Side-chain substitutions in a minibinder against a DUF3601 domain-containing protein

The surface covered by the binder consisted of strand residues and a short adjoining helix, which presented a phenylalanine, a proline and a tyrosine, bordered by loops of mixed polar and hydrophobic character. It belonged to a DUF3601 domain-containing protein from Gammaproteobacteria, and the binder was a helical design of 76 residues. All structures and binding effects described here were computed, and none was measured.

Target sequence: MLSGVGIDRGYLQENYQIFEAGCSYRVLNGFSDYRRMRYKKGDELTFIGSNFVPYEDGLSLFFSFKGNERQIMLCVREGFQINIAHNLSSYFERVHSNPR

Starting design: MKSYEERKREGKKEWIRLGWLAMEYIEQGRGEEAKEAVRRFNMIAAEFPELFAEAFSIPAENGLTFKQYLEEARRQ

Predicted structure:
Amino acid sequence: MLSGVGIDRGYLQENYQIFEAGCSYRVLNGFSDYRRMRYKKGDELTFIGSNFVPYEDGLSLFFSFKGNERQIMLCVREGFQINIAHNLSSYFERVHSNPR
Amino acid sequence: MKSYEERKREGKKEWIRLGWLAMEYIEQGRGEEAKEAVRRFNMIAAEFPELFAEAFSIPAENGLTFKQYLEEARRQ
Repeated sequence: MLSGVGIDRGYLQENYQIFEAGCSYRVLNGFSDYRRMRYKKGDELTFIGSNFVPYEDGLSLFFSFKGNERQIMLCVREGFQINIAHNLSSYFERVHSNPR
Repeated sequence: MKSYEERKREGKKEWIRLGWLAMEYIEQGRGEEAKEAVRRFNMIAAEFPELFAEAFSIPAENGLTFKQYLEEARRQ
């Protein structure tokens, strides 16, 4: 294990692949993130931003879920959550909504 | 007045340097210094979003670790 120091929020990219800050997304297929947090089909989340921690190969996607921040952490290292990180459109769909 | 591509090229060099610096600091047990390097690394990624996308292209057949990407890029 090379992960020794967690980075929570340095700077966030407001656009990452299909995700744009302030837009909402629905989970299409259930998955678990690197910390074993499970996300179920139908969950709706609003994107805040993303960052990357090089020594963990750790992509973090930050969302708002019912007013609470949620960090979805994906390892982009071969053999881990690389399929999720490289196939985000298979796991999330953008929803058309007035987020009020 | 530097073009976007020139600024990106200069930024990429620093981005690569910071990625390596963060890795060296973490190996040395210098966690706070590693965090600062990662923060600066992500500042550049936010300015030039395509740097990260280029490293982790879609489709997922590009399975390079970020360290492997940095090694290839550093030879430039």

Each variant was made from, and compared with, the best design so far, termed the baseline.

Round 1 combined V38E, F41L and F52Y. In the binder, Val38 touched target Pro54 and Tyr55, Phe41 touched target Phe52 and Pro54, and the binder's own Phe52 met target Tyr16, Phe52 and Leu59. The variant showed a loss of predicted affinity. It could not be placed reliably on the target. Burying a glutamate against nonpolar rings may have been costly, although the three effects were inseparable.

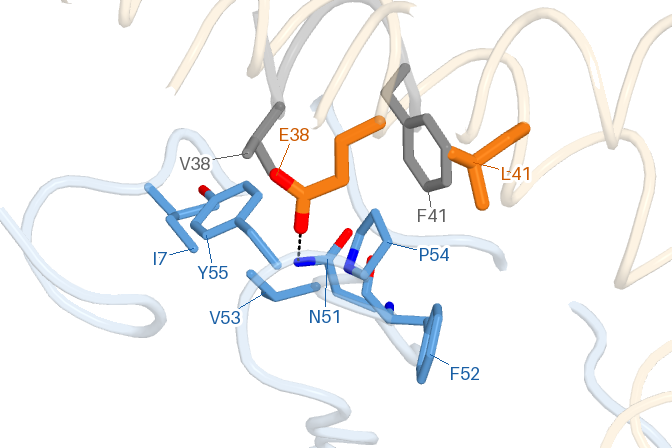
V38E and F41L near target Phe52, Pro54 and Tyr55, with old side chains gray, new ones orange and target residues blue. Each close-up shows one of several predicted models, with close polar atoms joined by dashes; a bond that most other predictions lack is treated as absent in the text.

Round 2 introduced G63Y at a binder loop glycine that grazed target Ile82. In predicted binding, the variant was essentially unchanged, and it was not retained. The tyrosine only brushed target Arg77 and Ile82, so it probably buried little additional surface.

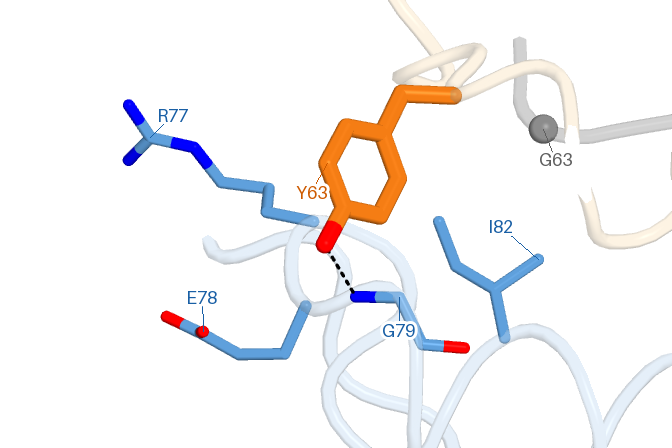
G63Y near target Arg77 and Ile82, with the old binder laid onto the new pose.

Round 3 made A34M, R39A and P49I. On the binder's second helix, Ala34 lay against target Tyr55 and Arg39 against target Gly10, while binder Pro49 had no lasting contact. The computed verdict was strongly destabilizing for binding. No dependable complex emerged. Methionine may have crowded the tyrosine, or losing proline may have disturbed the start of the third helix.

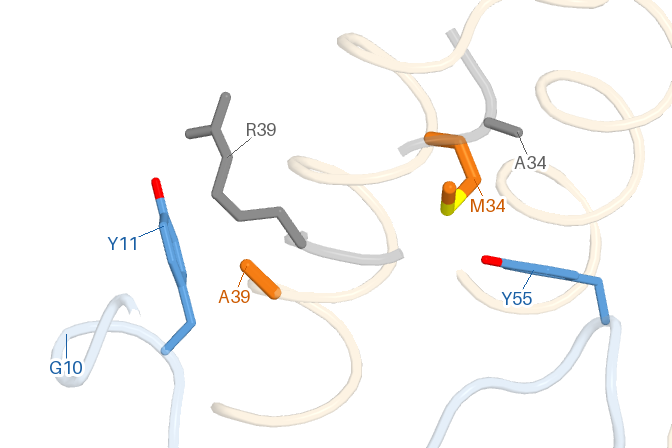
R39A and A34M near target Gly10, Tyr11 and Tyr55.

Round 4 tested N42M alone. Binder Asn42 rested on target Tyr11 and Asn51 and hydrogen-bonded to the backbone of target Phe52. With N42M, the modelled association seemed to deteriorate. The binder's position became uncertain, plausibly because methionine lacks the amide needed for that bond.

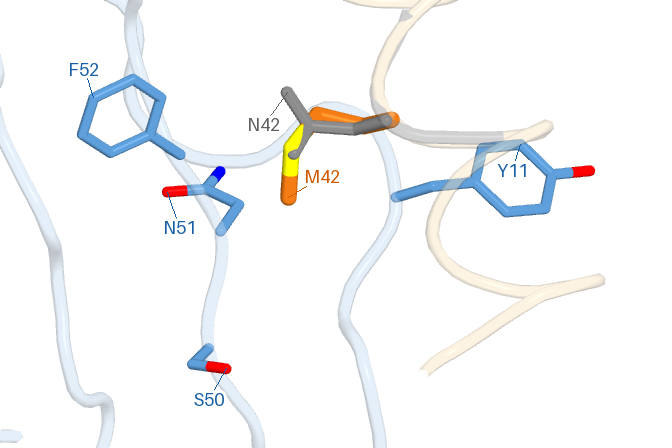
N42M laid onto the earlier pose, near target Tyr11, Asn51 and Phe52.

Round 5 combined G31Q, F56P and G63Q. The two glycines skimmed target Val5 and Ile82, respectively, and binder Phe56 covered target Phe52 and Val76. Introducing these substitutions gave much looser predicted binding. The interface was unresolved, but proline removes a backbone hydrogen-bond donor and could have distorted the third helix.

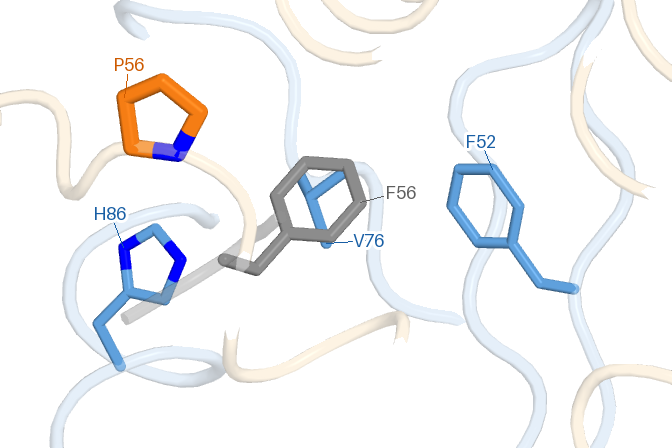
F56P laid onto the earlier pose, near target Phe52, Val76 and His86.

Round 6 tested V38I, at the binder valine facing target Pro54 and Tyr55. The result was a predicted affinity loss. No convincing bound arrangement remained. Since isoleucine is also hydrophobic and only one carbon larger, the space available was probably tight.

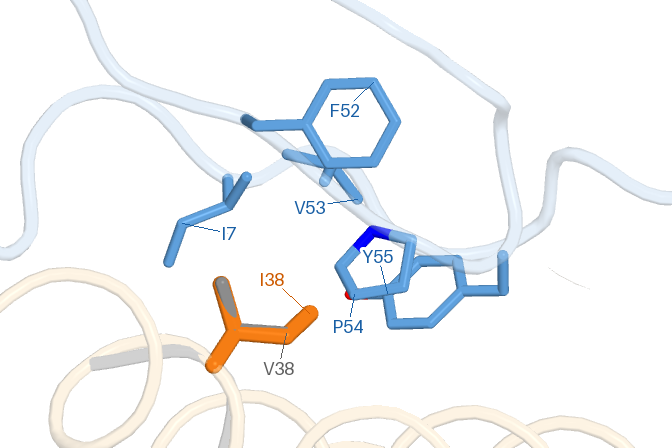
V38I laid onto the earlier pose, near target Val53, Pro54 and Tyr55.

Round 7 made F41Y, L64E and T65G. Binder Phe41 sat on target Phe52 and Pro54, while in the binder's loop Leu64 grazed target Val76 and Thr65 met target Arg77. In modelled binding, this variant was severely impaired. Its orientation was undetermined. A hydroxyl and a carboxylate near nonpolar surfaces, or a more flexible loop, could each have contributed.

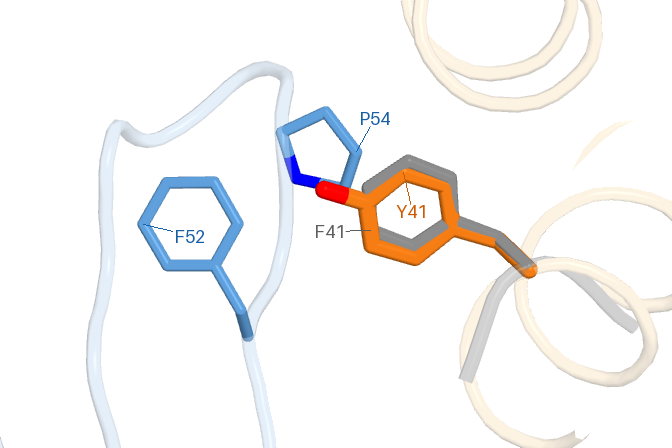
F41Y laid onto the earlier pose, near target Phe52 and Pro54.

Round 8 applied F41I, F52I and F56N to three binder phenylalanines that all touched target Phe52. The combination was predicted to be highly destabilizing for binding. No trustworthy interface was obtained, perhaps because so much packing around one target ring was altered at once.

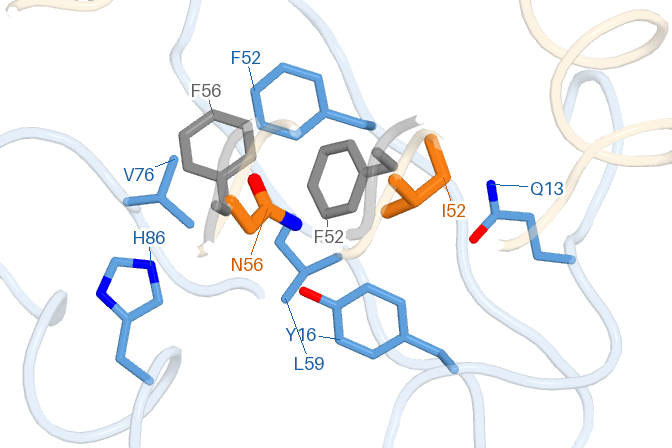
F56N and F52I laid onto the earlier pose, near target Tyr16, Phe52, Leu59 and Val76.

Round 9 tested F52L in the third helix, where binder Phe52 contacted target Tyr16, Phe52 and Leu59. With F52L, the computed association seemed to improve, and this variant replaced the starting design as the baseline. Leucine kept only the contact with target Phe52, while binder Val38 gained one with target Val53. The smaller side chain may have let the second helix settle more closely.

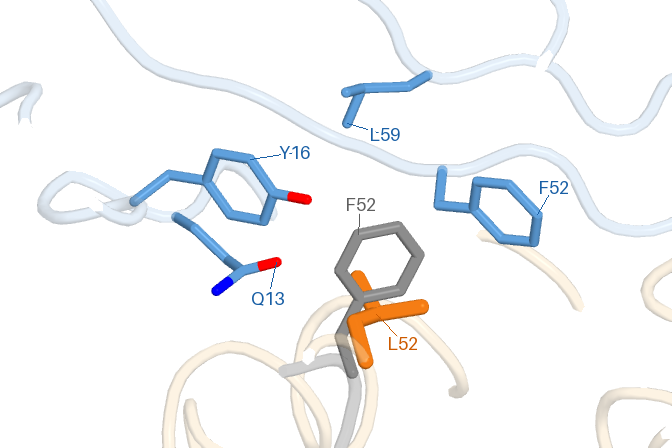
F52L near target Gln13, Tyr16, Phe52 and Leu59.

Round 10 combined M23I, I26K and R39K. Binder Met23 touched target Pro54 and Tyr55, its first-helix neighbour Ile26 shared that tyrosine, and binder Arg39 now met target Tyr11. Introducing them left predicted binding about steady, and the baseline stood. All three replacements kept their partners, although binder Met43 lost target Tyr11. Lysine's long hydrocarbon stem could presumably still lie against a ring.

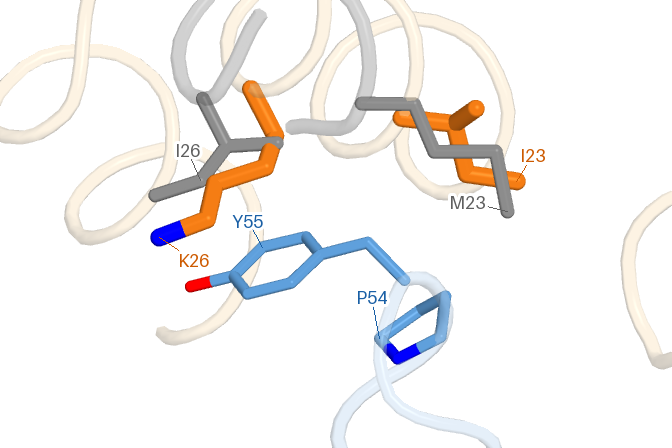
M23I and I26K near target Pro54 and Tyr55.

Round 11 made A22I, A45S and T65Y. Binder Ala22 abutted target Tyr55, Ala45 lightly touched target Gln13, and Thr65 leaned on target Arg77. The variant incurred a large loss of predicted affinity. It lacked a well-defined placement, and added bulk at binder position 22 or 65 was one possible cause.

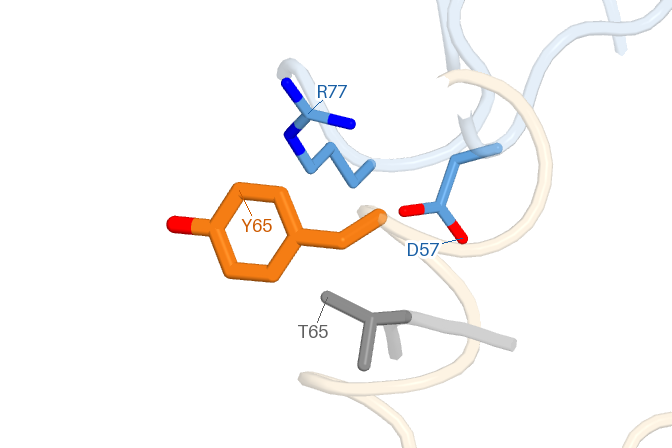
T65Y laid onto the earlier pose, near target Asp57 and Arg77.

Round 12 combined A34L, M43K and G63Y, at residues touching target Tyr55, Tyr11 and, faintly, Ile82, respectively. In computed binding, the variant was greatly impaired. Its contacts could not be assigned. Because G63Y alone had been neutral on the earlier baseline, the enlarged residue 34 or the newly charged residue 43 of the binder seemed likelier explanations.

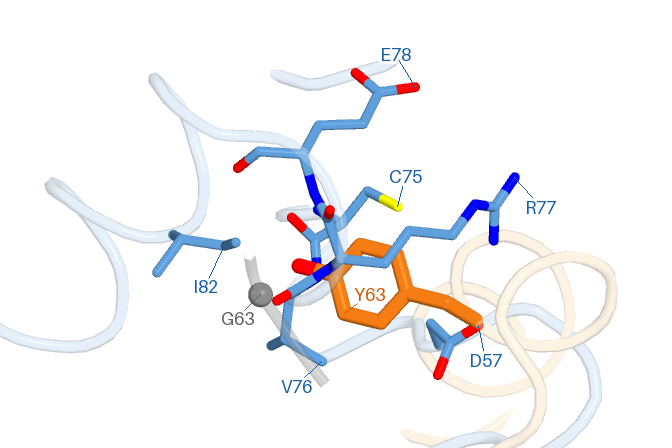
G63Y laid onto the earlier pose, near target Val76, Arg77 and Ile82.

Round 13 made A22V, R39M and F66I. Binder Ala22 and Arg39 met target Tyr55 and Tyr11, respectively. Phe66, in the binder's fourth helix, lay on target Phe52 and Pro54, with its backbone hydrogen-bonded to target Asp57. The predicted effect was sharply destabilizing for binding. No reliable geometry resulted. Valine may have been too bulky, or isoleucine too short to replace the ring.

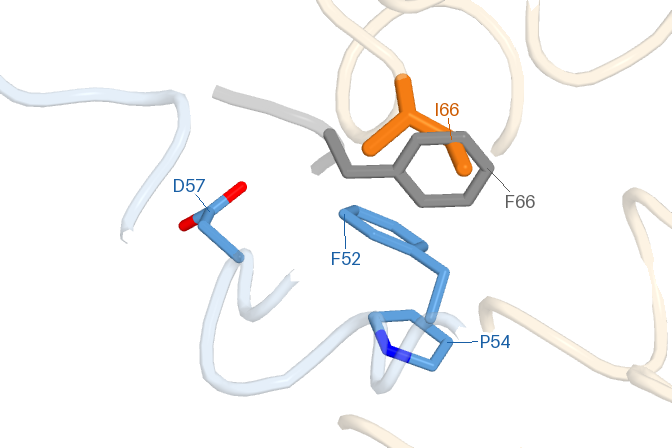
F66I laid onto the earlier pose, near target Phe52, Pro54 and Asp57.

Round 14 combined A22L, F41M and F56N. Binder Ala22 faced target Tyr55, and binder Phe41 faced target Phe52 and Pro54. Binder Phe56 now touched target Phe52, Val76 and His86, with a backbone hydrogen bond to the histidine. With these substitutions, the modelled association seemed to deteriorate greatly. The complex was again ill-defined, possibly reflecting both crowding and lost aromatic packing.

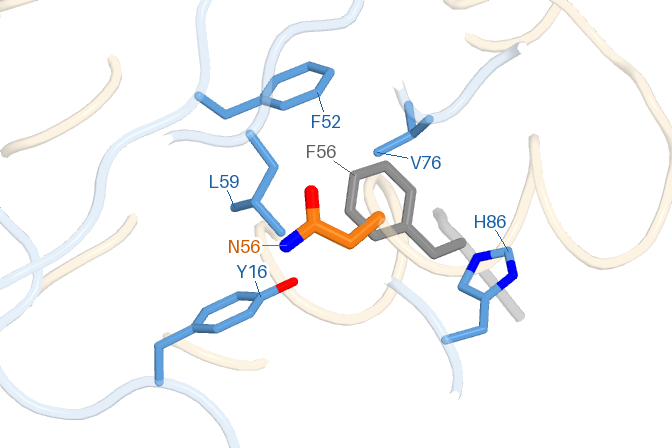
F56N laid onto the earlier pose, near target Phe52, Val76 and His86.

Round 15 made I26H, F56L and Q76R. Binder Ile26 contacted target Tyr55, binder Phe56 contacted target Phe52, Val76 and His86, and the binder's terminal Gln76 had no regular partner. Introducing them gave roughly steady predicted binding, and they were not kept. The new histidine stayed on target Tyr55, and the arginine found no consistent contact. Leucine no longer packed against target His86 but preserved the backbone bond and the other two contacts, suggesting that binder position 56 did not require a ring.

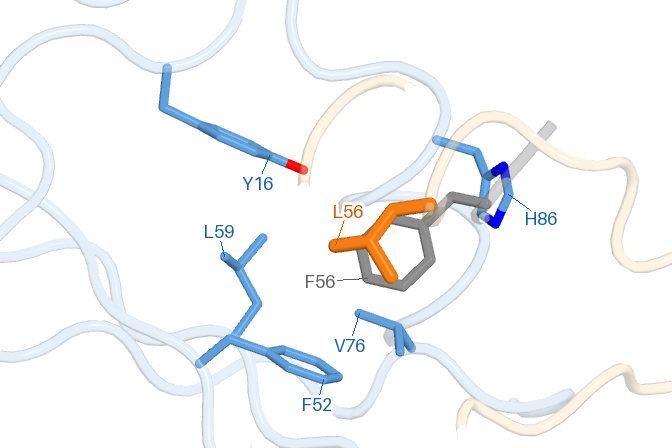
F56L near target Phe52, Val76 and His86.

Round 16 combined I26K, F56I and P59M. Binder Ile26 still lay on target Tyr55 and binder Phe56 on target Phe52, Val76 and His86, whereas Pro59, in the binder's third helix, made no persistent contact. The variant showed a large gain in predicted affinity and became the baseline. Lysine retained target Tyr55, isoleucine packed against target Ala85 and His86, and methionine took over target Val76. Binder Ala53 and Ala60 gained target Gln17 and Ile82, respectively, while binder Thr65 left target Arg77 and the backbone bond to target His86 disappeared. Removing proline may have let the third helix lie more fully along the target, but no substitution could be credited individually.

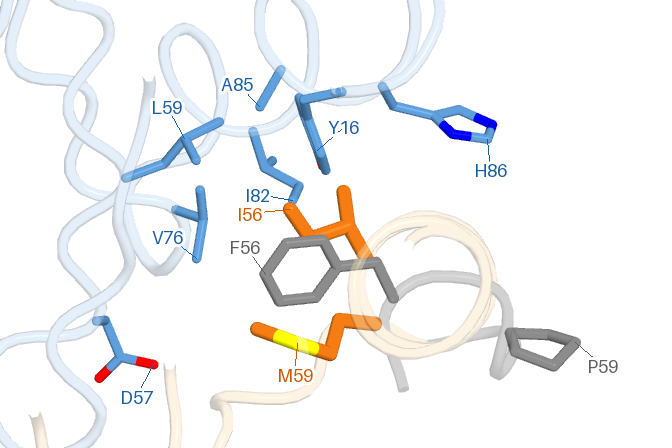
F56I and P59M near target Val76, Ile82, Ala85 and His86.

The best design overall carried I26K, F52L, F56I and P59M. Its interface was modelled with confidence, and it was predicted to bind far better than the start.

Final design: MKSYEERKREGKKEWIRLGWLAMEYKEQGRGEEAKEAVRRFNMIAAEFPELLAEAISIMAENGLTFKQYLEEARRQ

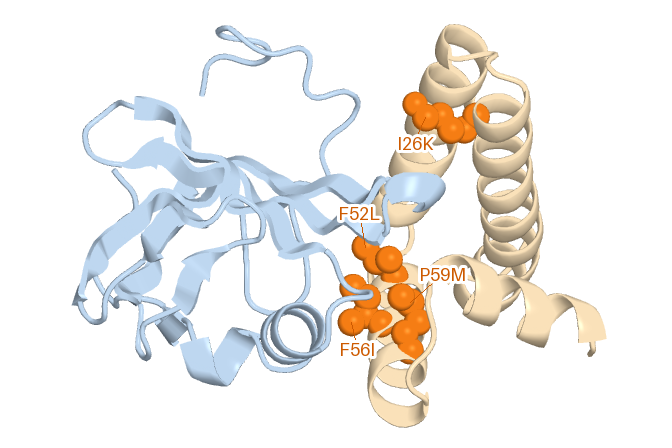
The whole final complex, with the target pale blue, the binder pale orange and side chains differing from the start as orange spheres.

Taken together, the predictions favored close hydrophobic packing over target Phe52, Pro54 and Tyr55. Single substitutions gave the clearest guidance for the binder: valine over isoleucine at 38, a hydrogen-bonding asparagine over methionine at 42, and leucine over phenylalanine at 52. Combined substitutions suggested keeping binder Phe41 and Phe66, retaining small residues at 22 and 34, and pairing Ile56 with Met59 to cover target Val76, Ala85 and His86. Binder positions 23 and 26 appeared more tolerant. The predictions disfavored extra bulk at binder position 38 and, on the weaker evidence of combinations, larger residues at 22 or 34, new charges at 38, 43 or 64, and proline or asparagine at 56.